# Designing a nanobody against a Roseovarius Roadblock/LAMTOR2 domain-containing protein

Target: MNIAEYLDQMRRDIPDCSLVSFGDLRTGLSLRASAADPLRQDQLEEILQHAAFTFSVSDALAATGETETADQQSAIVARPQGVLIFVRSPDEPSDVICCLCRDATAETRVVNGANKLFHGMAGGS

Starting nanobody, numbered sequentially along the chain: QVQLVESGGGLVQAGGSLRLSCAASGRTFSTYSMAWFRQAPGKEREFVAAVFRSGKTNYADSVKGRFTISRDNAKNTVFLQMNSLKPEDTAVYYCAAFKSSFRGRASVLEIYWGQGTQVTVSS

This is the structural model for those sequences.
Amino acid sequence: MNIAEYLDQMRRDIPDCSLVSFGDLRTGLSLRASAADPLRQDQLEEILQHAAFTFSVSDALAATGETETADQQSAIVARPQGVLIFVRSPDEPSDVICCLCRDATAETRVVNGANKLFHGMAGGS
Amino acid sequence: QVQLVESGGGLVQAGGSLRLSCAASGRTFSTYSMAWFRQAPGKEREFVAAVFRSGKTNYADSVKGRFTISRDNAKNTVFLQMNSLKPEDTAVYYCAAFKSSFRGRASVLEIYWGQGTQVTVSS
């Protein structure tokens, strides 16, 4: 499987999605990205830093023991110009997909696409 | 959409007190849990306190007994009462509104951030 080709396919399959990127939460490196409009490396890294921060918040809230925060694989952050949707791999939690979409209705498609990539990497790479 | 504006930051001497406020506007405030986070220079943003929709509260160990979070749903406002302030409490304090929902077996965290308010504790 070619990751770059998969990210392009995923972006095209999600309505009103302008970015799908794959990166590493631990190092902060954006490894591959598919974008409708070109993004600078520092913009990709800023989005990834935002993902890392958001999951650190999610983990802190889960540690409180509240049942509403259990099993935090994905997160949505609202912005004035759309939403960021983050999905981390259940098998390798440093692996993350970051998407920029018009609104939160994209969430199910983003989660499904990210999990298909992560599952393929674990089983067939 | 939820918009959050923090206020009440400033300069205070060690041992003193401050009360931070976070006013929320937009969609239904009462459907969100609220939290405070802080970020000191050269450090990562850290959890301070949360008040959940249920009214249950939770605090970071470093602030337990000194800080109190509360919310007023009628005024769409969350507060952080900070007592016995230490220089280590110096940071930008960020208000957050968050909600979790389940999509099958996975949960999704929806979160909104304020722009922050500076707190400086002098020795």

All structures and binding changes here are computed predictions, not measurements.

## CDR2 and CDR3 at the target's long loop

The binder's F52, in CDR2, rests against the target's T64 and E66. How should F52S rank against the starting design?

Result: below it in predicted binding. The variant cannot be placed reliably on the target, perhaps because serine is too small to cover the surface that the ring does.

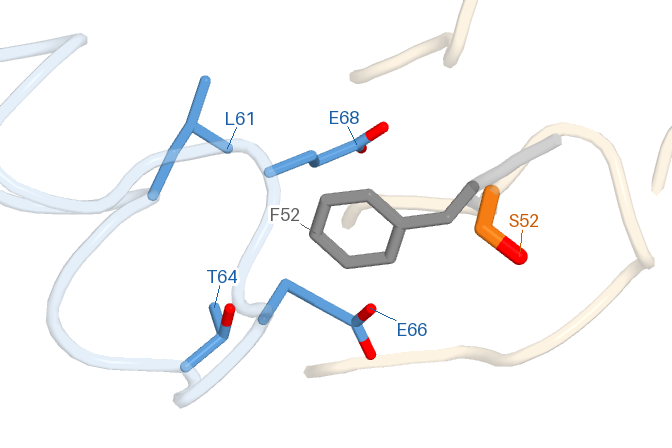
F52S, laid onto the earlier pose near L61, T64, E66 and E68, with the old side chain gray, the new one orange and target residues blue. These views use one predicted model apiece and draw its polar contacts as dashes; the text goes by what most predictions agree on, which may be fewer bonds.

In CDR3, S107 hydrogen-bonds to the target's D71 and S74. Which binds more strongly, S107G or the starting design?

Result: S107G is predicted to, and becomes the best design so far. Glycine pairs its backbone with those of the target's Q73 and S74. Its flexibility and lack of a side chain probably let the chains fit closely.

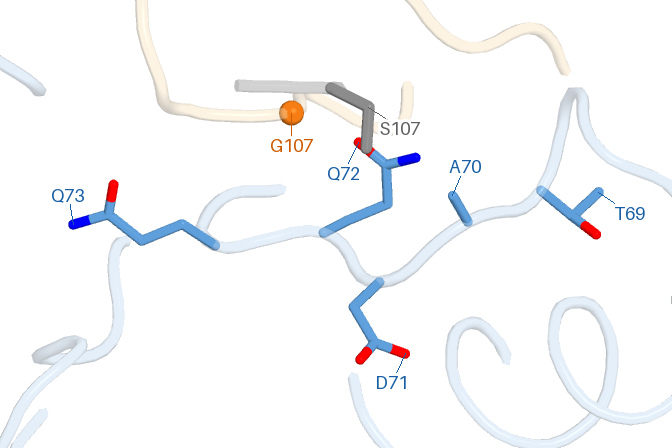
S107G beside target residues T69 through Q73.

The next design combines F52Y with G107F, changing the ring on the target's T64 and E66 and the glycine paired with Q73 and S74. Does it retain, exceed or fall short of the best design so far?

Result: its predicted binding falls short. The binder shifts, leaving Y52 only grazing the target's V57 and A60. F107 lies against the helix from T54 to L61 and pairs with S74 and I76, while the binder's framework residues F37 and R45 lose contacts. The new ring may pull CDR3 out of register, but the replacements' effects cannot be separated.

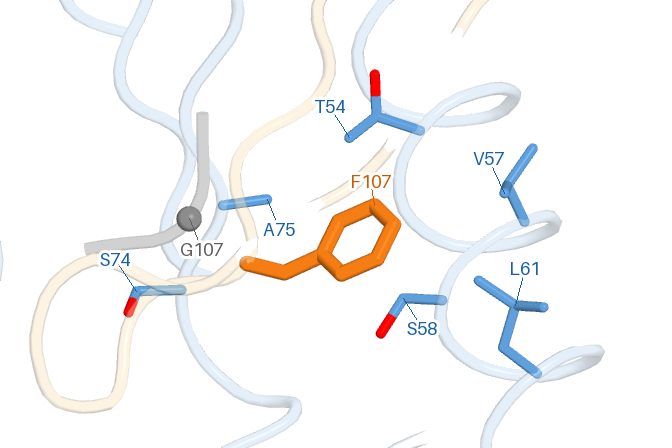
G107F near the target's T54, V57, S58, L61, S74 and A75, with the old binder laid onto the new pose.

The binder's S54 just brushes the target's E66, and G107 pairs with Q73 and S74. Is binding better with S54K and G107H together?

Result: no, it is predicted to be far worse, and no dependable pose emerges. Histidine may crowd the backbone pairing, though the lysine could also be responsible.

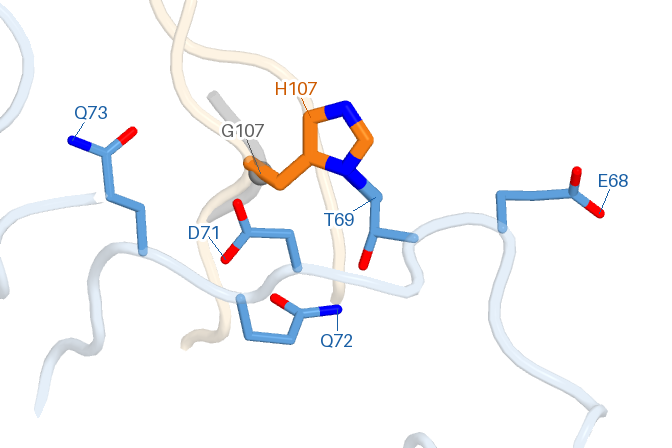
G107H near the target's E68, T69, D71, Q72 and Q73.

## CDR3 along the target's strand

The binder's V108 touches the target's I76 and E107. Is V108T deleterious to binding?

Result: no, it brings a large predicted gain and joins S107G in the best design so far. Threonine keeps those contacts, extends to S74 and A75, and hydrogen-bonds to S74, E107 and, through its backbone, Q72. It is shaped like valine but carries a hydroxyl, which seems to suit this partly polar site.

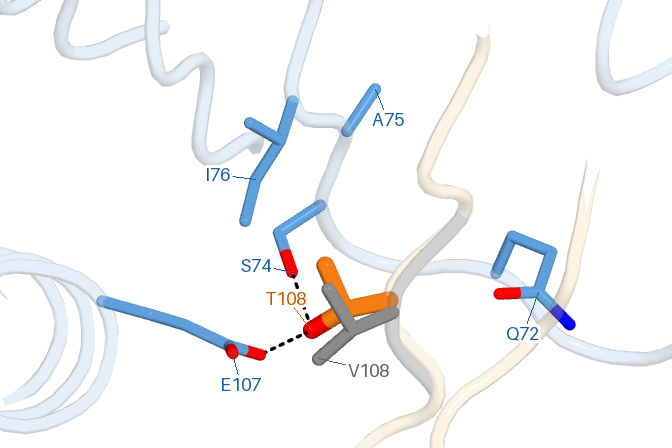
V108T among the target's Q72, S74, A75, I76 and E107.

Next door, L109 lies against the target's S58, L61, Q72 and A75, while its backbone bonds to Q72, S74 and I76. Does L109F strengthen, weaken or preserve binding?

Result: it weakens binding, by this estimate. The ring reaches further, to the target's T54 and V57, but the bond to Q72 disappears, as does the binder's S33 bond to the target's E68. The extra bulk may disturb the surrounding fit.

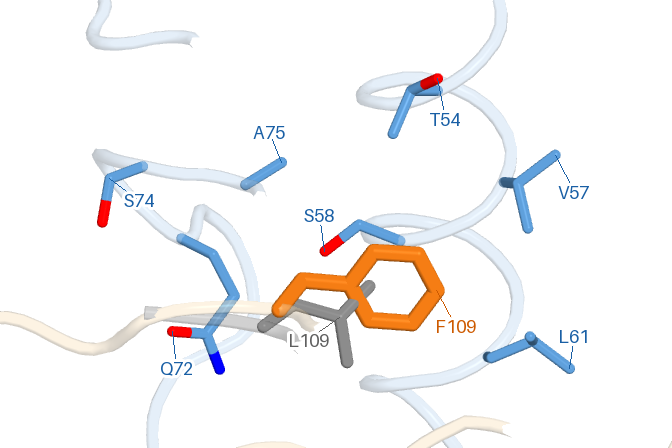
L109F among the target's T54, V57, S58, L61, Q72, S74 and A75.

## CDR1 and CDR3 around the loop and strand

In CDR1, S33 hydrogen-bonds to the target's E68, and in CDR3, Y112 leans on the target's A78. Where should S33P with Y112M rank against the best design so far?

Result: far below it in predicted binding. Neither new residue keeps a stable contact, and the binder's F37 and F47 lose touch with the target's L61, despite some new contacts elsewhere. Proline cannot donate serine's hydrogen bond, but losing the tyrosine ring may matter too.

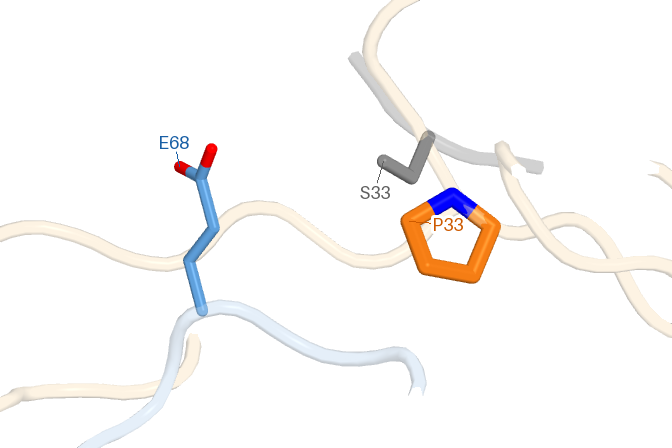
S33P beside the target's E68.

The binder's T108 hydrogen-bonds to the target's Q72, S74 and E107 and sits against A75 and I76. Which binds more strongly, T108L or the best design so far?

Result: the best design so far, by a large predicted margin. Leucine keeps the packing but forms none of those hydrogen bonds, and the binder's S33 and S100 lose theirs to the target's E68. With valine also ranking below threonine, the hydroxyl looks like the important feature.

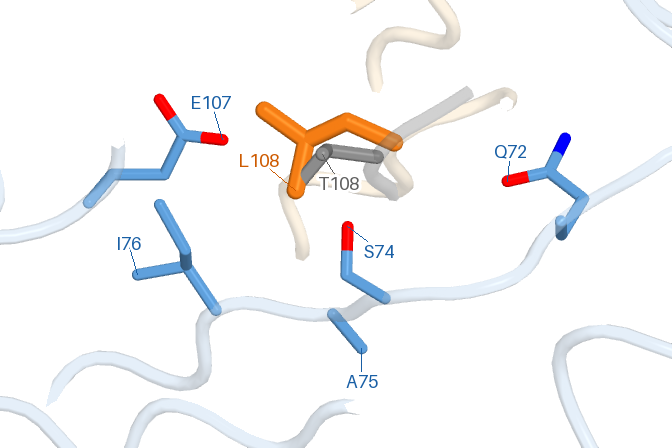
T108L among the target's Q72, S74, A75, I76 and E107.

S33R alone puts a positive charge in place of the serine bonded to the target's E68. Does it retain, exceed or fall short of the best design so far?

Result: it falls far short in the prediction. Arginine forms a salt bridge with E68, while the binder's F37 loses contact with the target's L61. These contacts do not readily explain so large a drop, though the long side chain may be hard to accommodate.

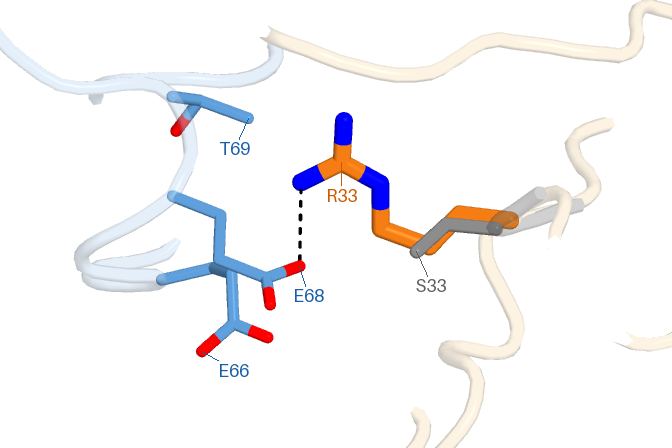
S33R near the target's E66, E68 and T69.

## Both ends of CDR3

The binder's F98 sits against the target's L61 and T69. Does the binder do better with F98K?

Result: no, predicted binding is far worse, and the complex has no trustworthy arrangement. A charged lysine is probably a poor substitute for a ring covering the hydrophobic L61.

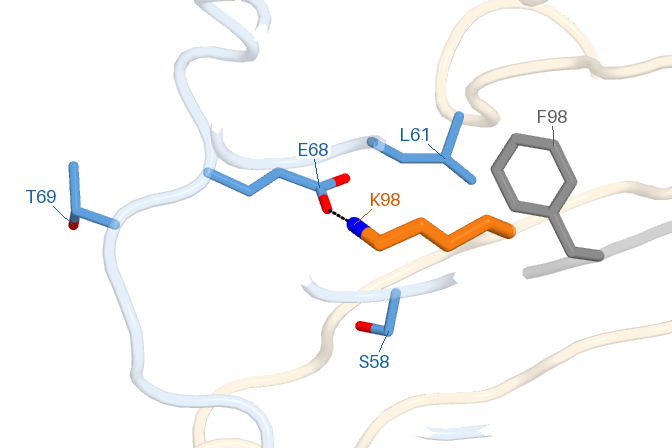
F98K near the target's S58, L61, E68 and T69.

The binder's F102 has no lasting target contact, whereas I111 pairs its backbone with the target's I76 and touches V77. Are F102L and I111T together deleterious?

Result: yes, severely so in the prediction, which leaves the binder's position uncertain. Threonine may offer V77 too little hydrophobic surface, but neither replacement is tested alone.

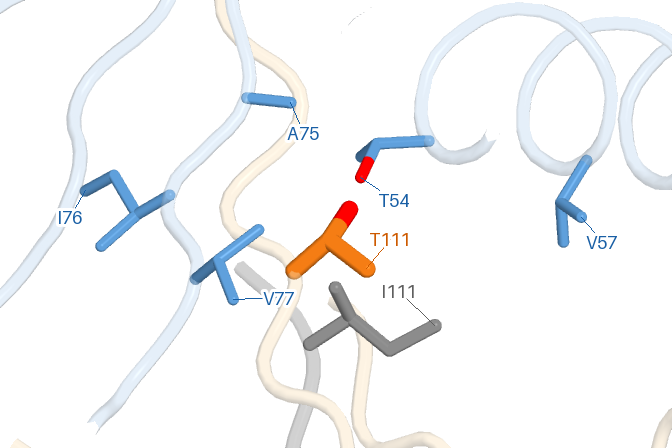
I111T near the target's T54, V57, A75, I76 and V77.

F98M and G107Q replace the ring on the target's L61 and T69 and the glycine paired with Q73 and S74. Do they strengthen, weaken or preserve binding?

Result: they weaken it greatly, by this estimate. Methionine keeps L61 but loses T69. Glutamine touches Q72 without glycine's backbone pairing, and the binder's T108 loses its bond to Q72. Either replacement could contribute.

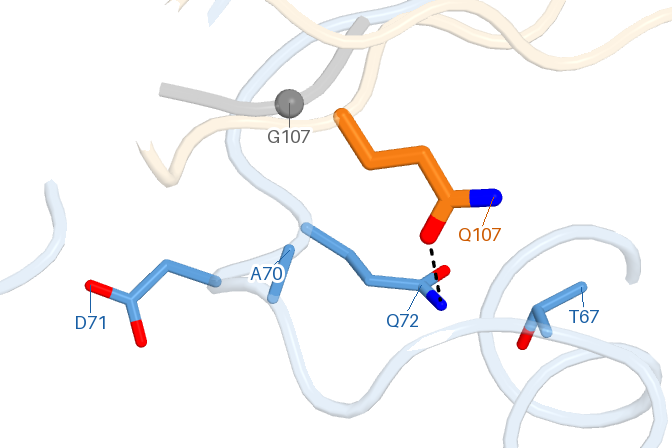
G107Q near the target's T67, A70, D71 and Q72.

The binder's F102 holds no consistent contact, and E110 only skims the target's I76. How should F102Y with E110T rank against the best design so far?

Result: above it in predicted binding, so both replacements are carried forward. Y102 hydrogen-bonds to the target's Q72 and the backbone of E68 and A70, while T110 settles against I76. The tyrosine hydroxyl may anchor the target's loop, and threonine generally suits strands, but the credit cannot be divided.

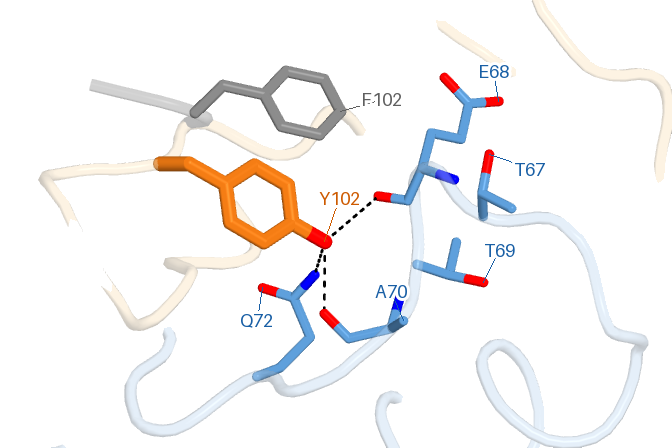
F102Y beside the target's T67, E68, T69, A70 and Q72.

## CDR2 at the end of the target's helix

The binder's N58 touches the target's T64 and hydrogen-bonds to its backbone. Which binds more strongly, N58G or the best design so far?

Result: neither, as the predictions look equivalent, and N58 stays. Glycine makes no lasting contact, suggesting that this hydrogen bond adds little.

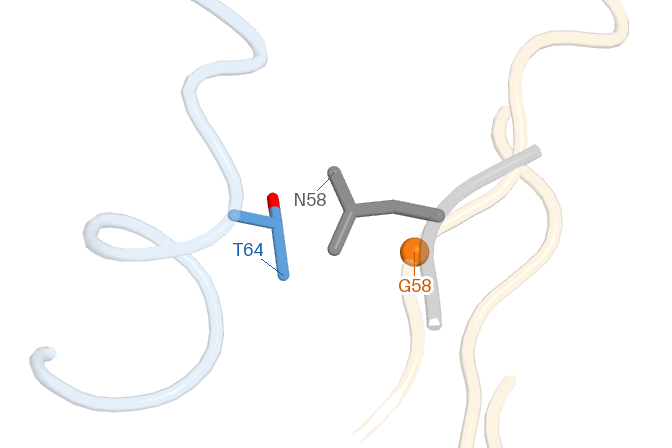
N58G beside the target's T64.

The binder's F52 now lies across the target's T64, E66 and E68. Does F52Y on its own retain, exceed or fall short of the best design so far?

Result: its predicted binding falls short. Tyrosine hydrogen-bonds to T64 and the backbone of L61 but gives up E68, and the binder's F47 loses T64. Satisfying the hydroxyl may draw the ring from a better position.

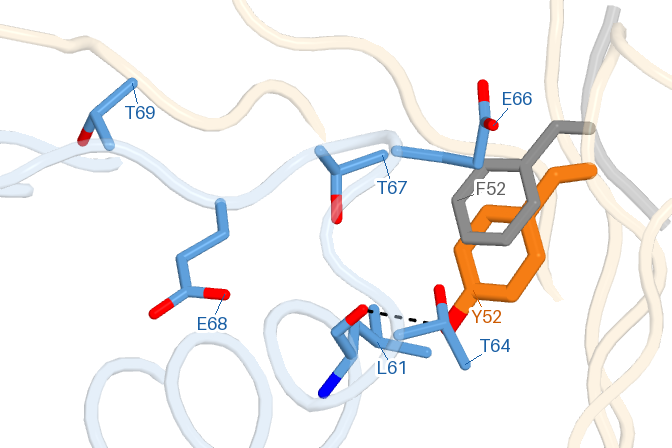
F52Y near the target's L61, T64, E66, T67, E68 and T69.

## What this target wants

The best design overall carries F102Y, S107G, V108T and E110T. It is predicted to bind far better than the start, with a confidently modelled interface.

Final sequence: QVQLVESGGGLVQAGGSLRLSCAASGRTFSTYSMAWFRQAPGKEREFVAAVFRSGKTNYADSVKGRFTISRDNAKNTVFLQMNSLKPEDTAVYYCAAFKSSYRGRAGTLTIYWGQGTQVTVSS

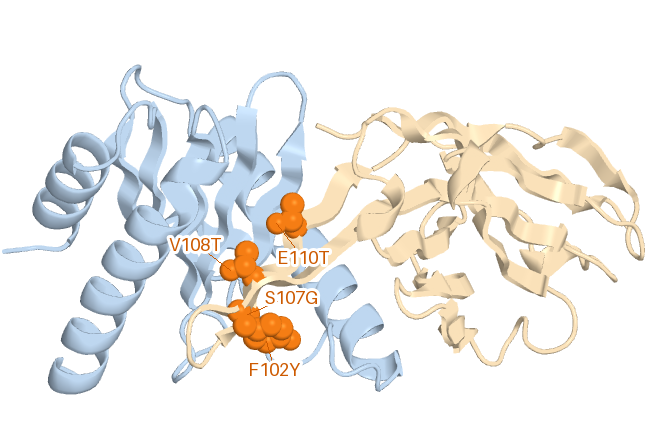
The final complex, with the target pale blue, the binder pale orange and side chains that differ from the start as orange spheres.

The predictions favor a CDR3 that runs along the target's strand, pairing backbone to backbone through binder positions 107, 109 and 111. They prefer glycine at 107, threonine at 108 for bonding to the target's S74 and E107, and leucine over phenylalanine at 109. The binder's I111 and Y112 cover the target's V77 and A78, though neither is varied alone.

At the target's helix and following loop, the predictions favor phenylalanine at binder positions 52 and 98, serine at 33, and the combination of Y102 and T110. The binder's N58 appears dispensable. Its framework residues F37, R45, F47 and W113 cover the helix, while K56 and R103 form salt bridges with the target's E66 and E107, all untested by replacement.

The predictions argue against serine or tyrosine at binder position 52, arginine at 33, lysine at 98 and a purely hydrophobic side chain at 108. Every design with a large residue at 107 also fares worse, although each carries a second replacement. An added hydrogen bond or salt bridge seems to help only when the surrounding fit survives.